# Editing a nanobody against the flagellar protein FlbD

Target, FlbD from Bacillota: MIQLTRINGKAFTLNALLIEQVEALPDTTISLTTGKKIIVKDTEYEVTKKTRAFYKEIGLFASNMTEKGAQDV

Starting nanobody: EVQLVESGGGVVQPGRSLRLSCAASGFTLSDYSNHWVRQAPGKGLEWIGNIDQDGNTEYNPSLKSLVTISRDDSTNTLYLQMNSLRAEDTAIYYCAREDVDYDEFFGTYVYSYSWGKGTLVTVSS

Predicted complex (target, then binder):
């Protein structure tokens, strides 16, 4: 889960596994795997940084994608 | 079908007031939190405020003294009253319905929006 900021300035939490695409238009638009699009005040860089940190924390990034994912399937 | 149609935009002189309307169809406004948002040329979205299901309003602190949001449930219409308009208030004004979905797998809420097409307000002499 990552904490982001809504267009009204209030914080919310998002399941970063739902993120399919992040674009600056110029506000950051996050396309979710559910087909929904959300707009956040966080920059594209901030969203990407938080998402990378989340993937690293749960072990999805790098070693889990190459070693654990293959072994656990 | 969910539709939001903004109206009331146009060219207005600085210092004047303007009321924008947002006619909703396919849903009841009072079942949702509904927002006004604007986008000045070449800029990002600026949140103006919202009115929630109970009729409570919140405003962008920088605009609070200049704007009022209201809802007429009998006509299913959302309003934005703007006072003391300035050149920097030139923008496309959108109304947006907030959709809140529950992700049962992760136990979290997802906030998404259905947008109108917008109405242009030009503040010019």
């Amino acid at each position: 889960m990552i904490q982001l900021t809504r267009i009204n300035g209030k914080a919310f939490t998002l399941n970063a596994l739902l993120i399919e695409q992040v674009e600056a238009l110029p506000d950051t638009t996050i396309s979710l795997t559910t087909g929904k699009k959300i707009i956040v005040k966080d920059t594209e860089y901030e969203v990407t940084k938080k998402t990378r940190a989340f993937y690293k924390e749960i072990g999805l990034f790098a070693s889990n994608m190459t070693e654990k994912g293959a072994q656990d399937v | 079908e969910v539709q939001l149609v903004e109206s009331g935009g146009g060219v207005v002189q600085p210092g004047r007031s303007l009321r924008l309307s947002c006619a909703a169809s396919g849903f009841t406004l009072s079942d949702y939190s509904n927002h006004w948002v604007r986008q000045a040329p070449g800029k990002g979205l600026e949140w103006i405020g919202n009115i929630d299901q109970d009729g409570n309003t919140e405003y962008n602190p920088s605009l609070k003294s200049l704007v009022t949001i209201s809802r007429d449930d009998s006509t299913n219409t959302l309003y934005l009253q703007m006072n003391s308009l300035r050149a920097e208030d030139t923008a496309i004004y959108y109304c947006a319905r907030e959709d809140v979905d529950y992700d049962e797998f992760f136990g979290t809420y997802v906030y998404s929006y259905s947008w109108g097409k917008g109405t242009l307000v030009t503040v010019s002499s």

The site on FlbD is built mostly from strands, with neighboring loops and a helical residue, L18. It combines positive side chains (R6, K10, K36) with hydrophobic ones (I7, F12, L14, L18, L32, I39). The nanobody, or binder, meets it mainly through its CDR3 loop, with help from CDR2 and the framework. Numbering runs sequentially along each chain and follows no antibody scheme.

Each trial edits the template, meaning the best design so far, and every edited position belongs to the binder. All structures and outcomes here are computed predictions, untested by experiment.

## Trial 1

Problem: What does D to N at position 101, in CDR3, do?

Solution: Predicted binding is reduced. D101 lies against target K36 and forms a salt bridge with it, whereas the variant cannot be placed reliably. Asparagine has a similar shape but no charge, so the charge may matter in this template.

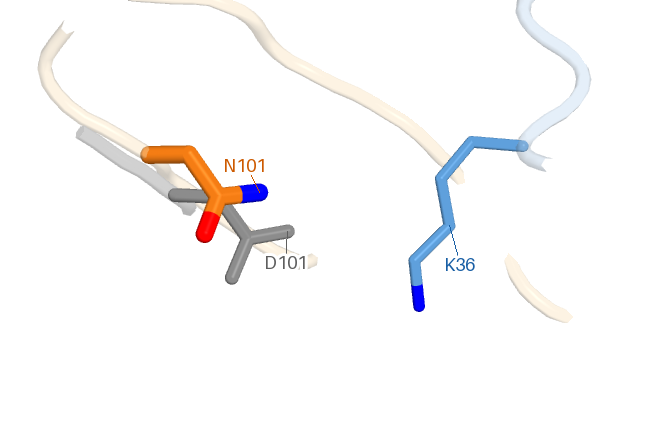
D to N at position 101 beside target K36, with the old side chain gray, the new one orange and the target blue. In every panel, a dashed line is a polar contact in that particular model; the text goes by what most predictions agree on, which may be fewer bonds.

## Trial 2

Problem: How does S to T at position 112, in CDR3, fare?

Solution: The edit is predicted to stabilize the complex and enters the template. Both residues rest against target K36, so the contacts do not explain the gain. Threonine's branched side chain may steady an extended backbone.

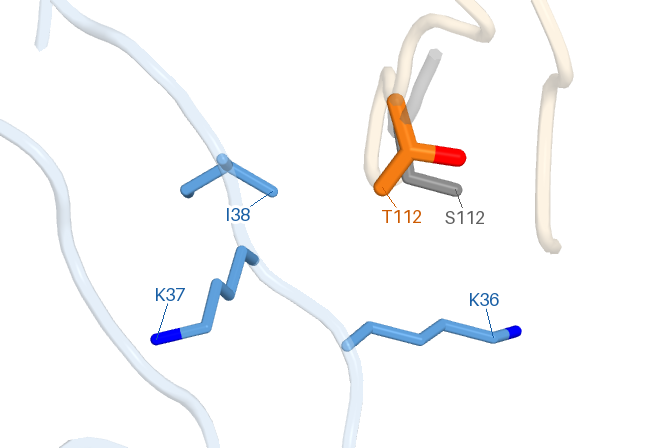
S to T at position 112, with target K36, K37 and I38.

## Trial 3

Problem: What follows from two CDR3 edits, Y to W at position 109 and Y to N at position 111?

Solution: Predicted binding is greatly reduced. Y109 only grazes target F12 and T13, while Y111 packs against target R6 and F12. The variant has no dependable placement. Losing the ring at 111 is a plausible cause, but this trial cannot separate the edits.

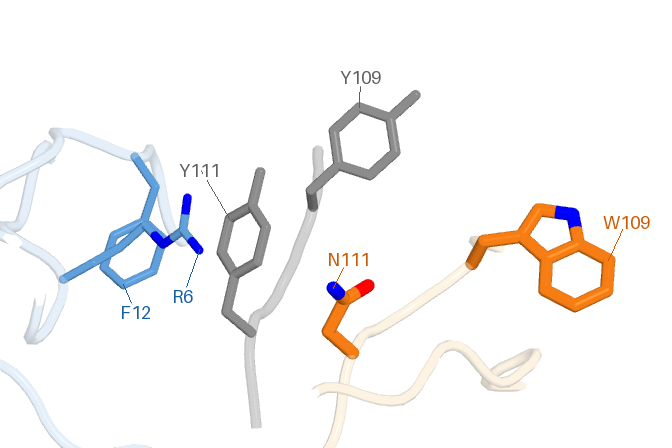
Y to W at position 109 and Y to N at position 111, overlaid on the template's pose with target R6 and F12.

## Trial 4

Problem: What is the effect of D to T at position 101?

Solution: It is predicted to destabilize the complex. Threonine cannot reproduce the salt bridge to target K36, and its own contacts are uncertain. In the present loop, it apparently offers too little in exchange.

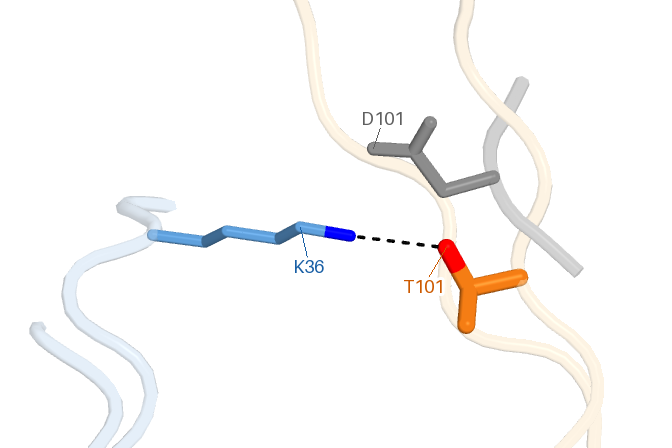
D to T at position 101, beside target K36.

## Trial 5

Problem: How does the complex respond to Y to W at position 113, in CDR3?

Solution: Predicted binding is reduced. Y113 sits against target I7, and no clear arrangement emerges with tryptophan. The larger ring may fit poorly, or the tyrosine hydroxyl may be missed.

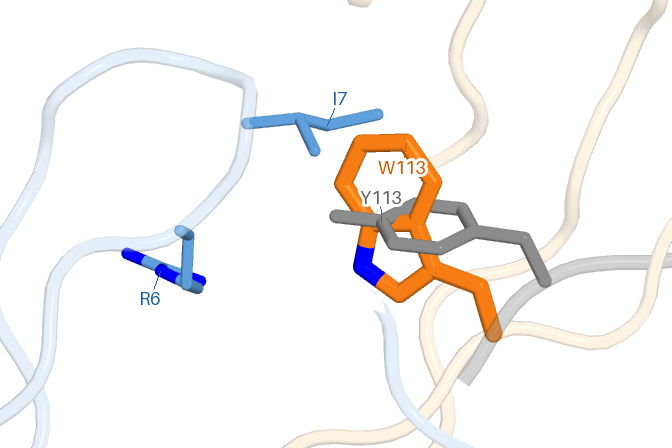
Y to W at position 113, near target R6 and I7.

## Trial 6

Problem: What happens with E to W at position 58, in CDR2?

Solution: A large destabilization is predicted. E58 forms a salt bridge with target K10, which bulky, neutral tryptophan cannot make. With the variant's placement unresolved, lost charge and crowding are both possible causes.

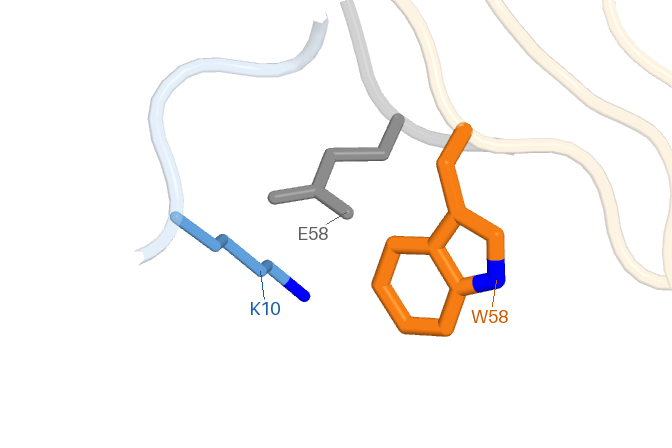
E to W at position 58, beside target K10.

## Trial 7

Problem: What does V to Y at position 110, in CDR3, do?

Solution: The edit is predicted to destabilize the complex. V110 lightly brushes target L14, L32 and I38, while tyrosine packs against target F12, L14 and L32. Closer contact does not explain a loss, though a large ring with a polar tip may be costly to fit into this hydrophobic patch.

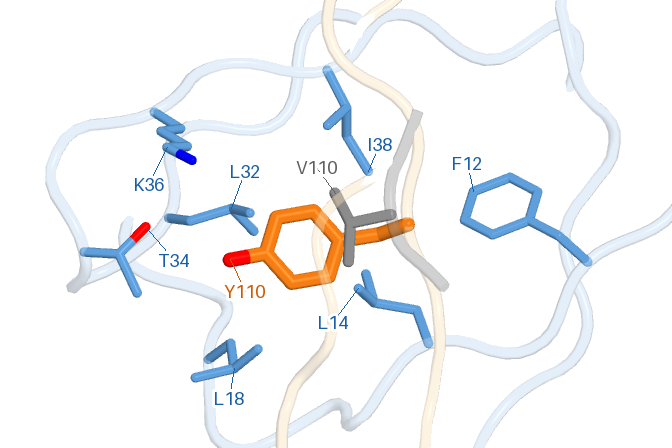
V to Y at position 110, among target residues including F12, L14, L32 and I38.

## Trial 8

Problem: How does E to Q at position 98, in CDR3, fare?

Solution: Predicted binding is sharply reduced. E98 makes a salt bridge with target R6, and the variant finds no convincing placement. Because glutamine nearly matches glutamate in size, the missing negative charge is the likely cause.

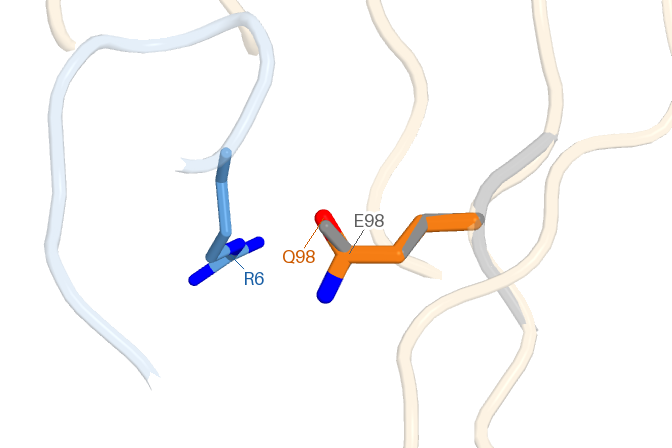
E to Q at position 98, overlaid on the template's pose with target R6.

## Trial 9

Problem: What about E to I at position 98?

Solution: This too is predicted to destabilize the complex strongly. The new contacts are uncertain, but isoleucine cannot form a salt bridge with target R6. Similar losses with polar and hydrophobic replacements suggest that the position needs its charge.

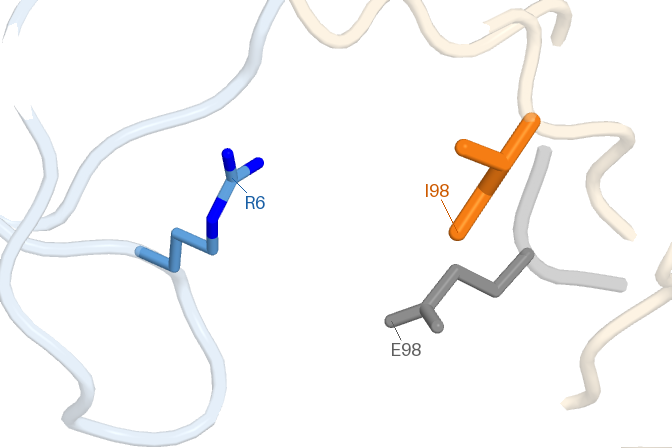
E to I at position 98, beside target R6.

## Trial 10

Problem: What results from D to G at position 54, in CDR2, together with D to Y at position 103, in CDR3?

Solution: Predicted binding is improved, and both edits join the template. Position 54 has no lasting target contact before or after. D103 only skims target N15 and L18, whereas Y103 packs against target L18 and T34 and hydrogen-bonds to T34. A ring with a hydroxyl plausibly suits this partly hydrophobic, partly polar surface.

Nearby, binder F106 gains a backbone hydrogen bond to target N15 and packing against L18, and binder T108 gains a hydrogen bond to the backbone of target T13. Both leave target M1, and binder W115 loses its contact with target I39. The contacts point toward Y103, but a contribution from G54 cannot be excluded.

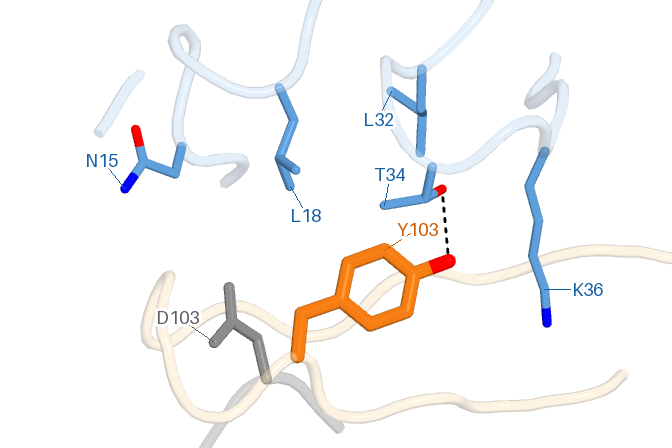
D to Y at position 103, with target N15, L18, L32, T34 and K36.

## Trial 11

Problem: What does D to T at position 101 do in the current template?

Solution: It is now predicted to stabilize the complex and is carried forward. The salt bridge to target K36 gives way to packing against that lysine, and binder Y103 loses its packing against target L18.

The same edit was unfavorable in trial 4, before G54 and Y103 arrived. Perhaps the nearby tyrosine makes nonpolar contact with the lysine's carbon chain more valuable. An edit's effect can depend on the rest of the binder.

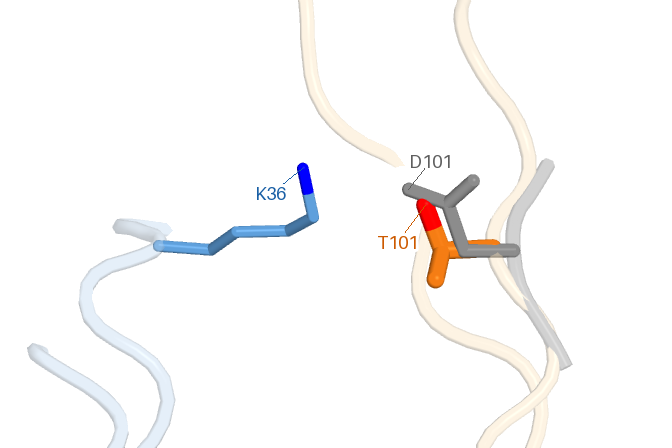
D to T at position 101, next to target K36.

## Trial 12

Problem: What is the effect of Y to D at position 103?

Solution: Predicted binding is greatly reduced. Y103 hydrogen-bonds to target T34 and lies against T34 and K36, while the variant cannot be positioned with confidence. Since G54 remains, this reversal isolates the importance of tyrosine in this template.

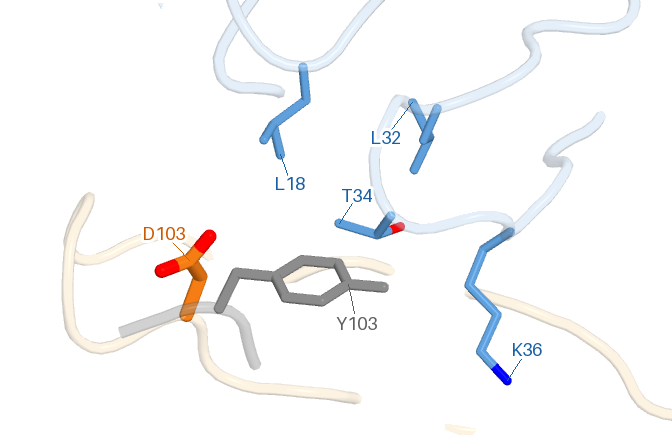
Y to D at position 103, with target L18, L32, T34 and K36.

## Trial 13

Problem: How do F to Q at position 106 and Y to E at position 111, both in CDR3, fare together?

Solution: The pair is predicted to destabilize the complex severely. F106 covers target N15 and L18, with a backbone hydrogen bond to N15, and Y111 covers target R6 and F12. The variant's contacts are unresolved. Lost aromatic packing is a likely cause, but neither edit can be singled out.

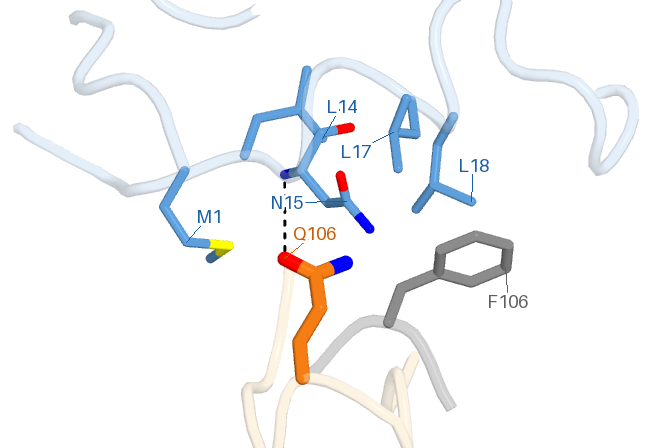
F to Q at position 106, with target M1, L14, N15, L17 and L18.

## Trial 14

Problem: What follows from Y to N at position 111 with Y to Q at position 113?

Solution: Predicted binding is much reduced. Y111 rests on target R6 and F12, while Y113 hydrogen-bonds to R6 and packs against target I7. No reliable complex emerges for the variant. The amides probably cannot replace the rings' broad surfaces, although each edit's share is unknown.

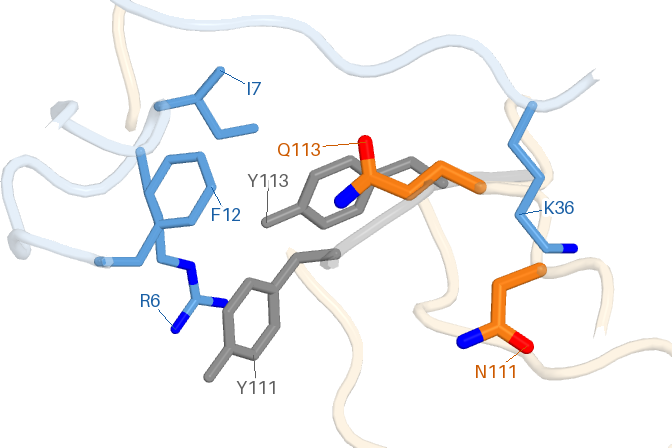
Y to N at position 111 and Y to Q at position 113, overlaid on the template's pose with target R6, I7, F12 and K36.

## Trial 15

Problem: What does T to P at position 112 do?

Solution: Strong destabilization is predicted. T112 leans on target K36, and the variant's placement is uncertain. Proline restricts the backbone and lacks an amide hydrogen, so it may distort the stretch carrying binder Y111 and Y113.

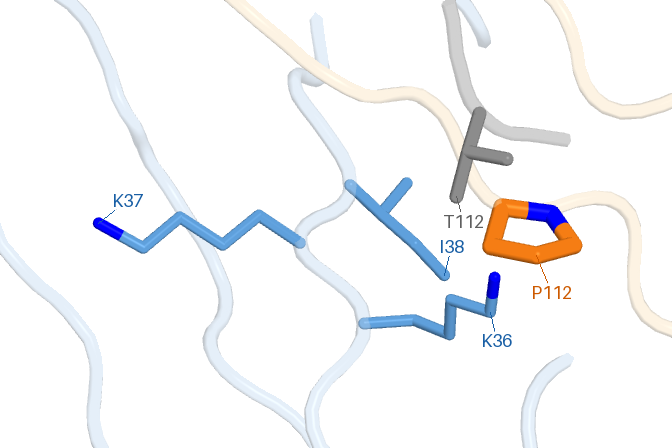
T to P at position 112, with target K36, K37 and I38.

## Trial 16

Problem: How does Y to I at position 111 fare?

Solution: Predicted binding is sharply reduced. Isoleucine keeps contact with target R6 but loses F12. Binder E98 also loses its salt bridge to R6, and binder T101 and Y103 no longer pack against target K36. Hydrophobicity alone seems insufficient, and the flat ring may help organize the wider interface.

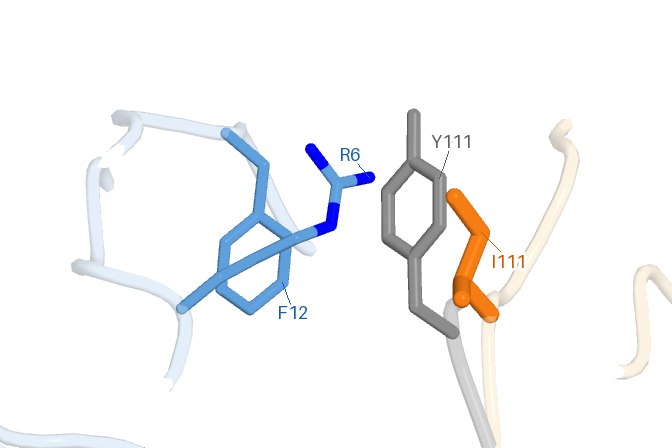
Y to I at position 111, beside target R6 and F12.

## Trial 17

Problem: What happens with Y to W at position 109 alone?

Solution: Predicted binding is essentially unchanged, and the template keeps Y109. Either ring makes only glancing contact with target F12 and T13. This suggests that the edit at 111 drove the loss in trial 3, though the template has since changed.

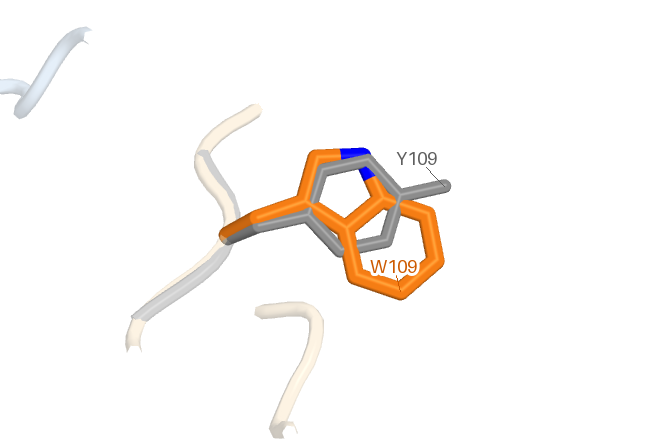
Y to W at position 109, with no target residue close enough to be drawn.

## Trial 18

Problem: What is the effect of F to Y at position 106?

Solution: The complex is predicted to be about as stable as before, so F106 stays. Tyrosine preserves the backbone hydrogen bond to target N15 and the packing against N15 and L18. Its hydroxyl appears to add little.

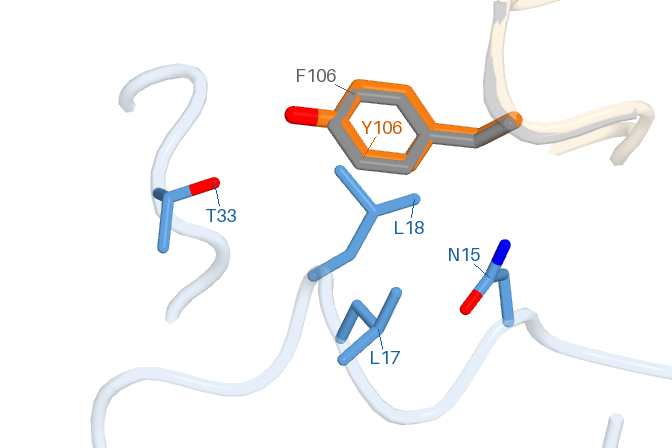
F to Y at position 106, with target N15, L17, L18 and T33.

## Trial 19

Problem: What does Y to E at position 111 do on its own?

Solution: It is predicted to destabilize the complex greatly. The ring that lies on target R6 and F12 is gone, and the variant has no trustworthy placement. Glutamate could in principle pair with arginine, but every replacement tried here points to a need for aromatic packing.

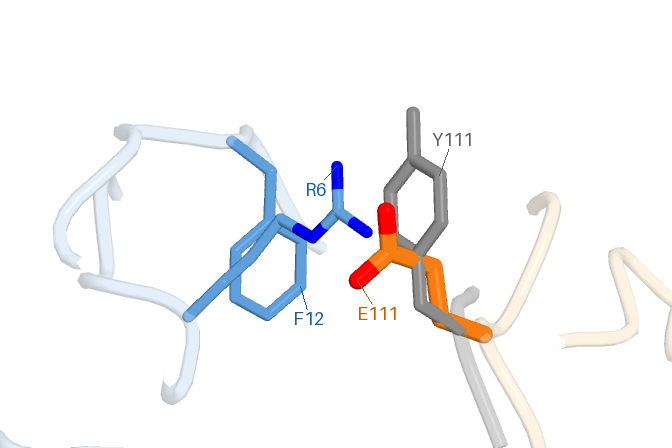
Y to E at position 111, overlaid on the template's pose with target R6 and F12.

## The final design

The best design is the template made in trial 11: EVQLVESGGGVVQPGRSLRLSCAASGFTLSDYSNHWVRQAPGKGLEWIGNIDQGGNTEYNPSLKSLVTISRDDSTNTLYLQMNSLRAEDTAIYYCAREDVTYYEFFGTYVYTYSWGKGTLVTVSS

It carries D to G at position 54, D to T at position 101, D to Y at position 103 and S to T at position 112. Predicted binding is greatly improved over the start, and the interface is modelled with moderate confidence.

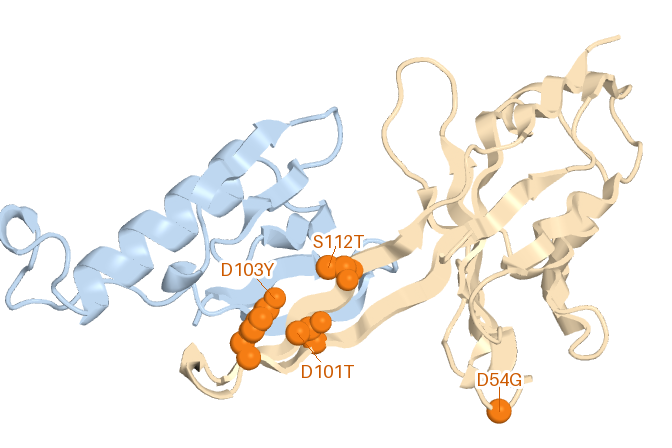
The whole final complex, with the target pale blue, the binder pale orange and the side chains that differ from the start as orange spheres.

## What FlbD wants from a binder

The predictions favor acidic side chains at binder positions 58 and 98, facing target K10 and R6. They favor tyrosine at 111 against target R6 and F12, at 113 against R6 and I7, and at 103 against T34 and K36. Threonine suits 112 beside target K36, and also suits 101 once G54 and Y103 are present.

Position 106 accepts F or Y against target N15 and L18, and the lightly engaged 109 accepts Y or W. In the final model, framework L45 contacts target D27, I39 and K41, binder W47 meets target I7 and N8, and binder W115 again meets I39. No trial tests these framework positions.

The predictions argue against removing the charge at 58 or 98, giving up the ring at 103 or 111, enlarging the side chain at 110 or 113, and placing proline at 112.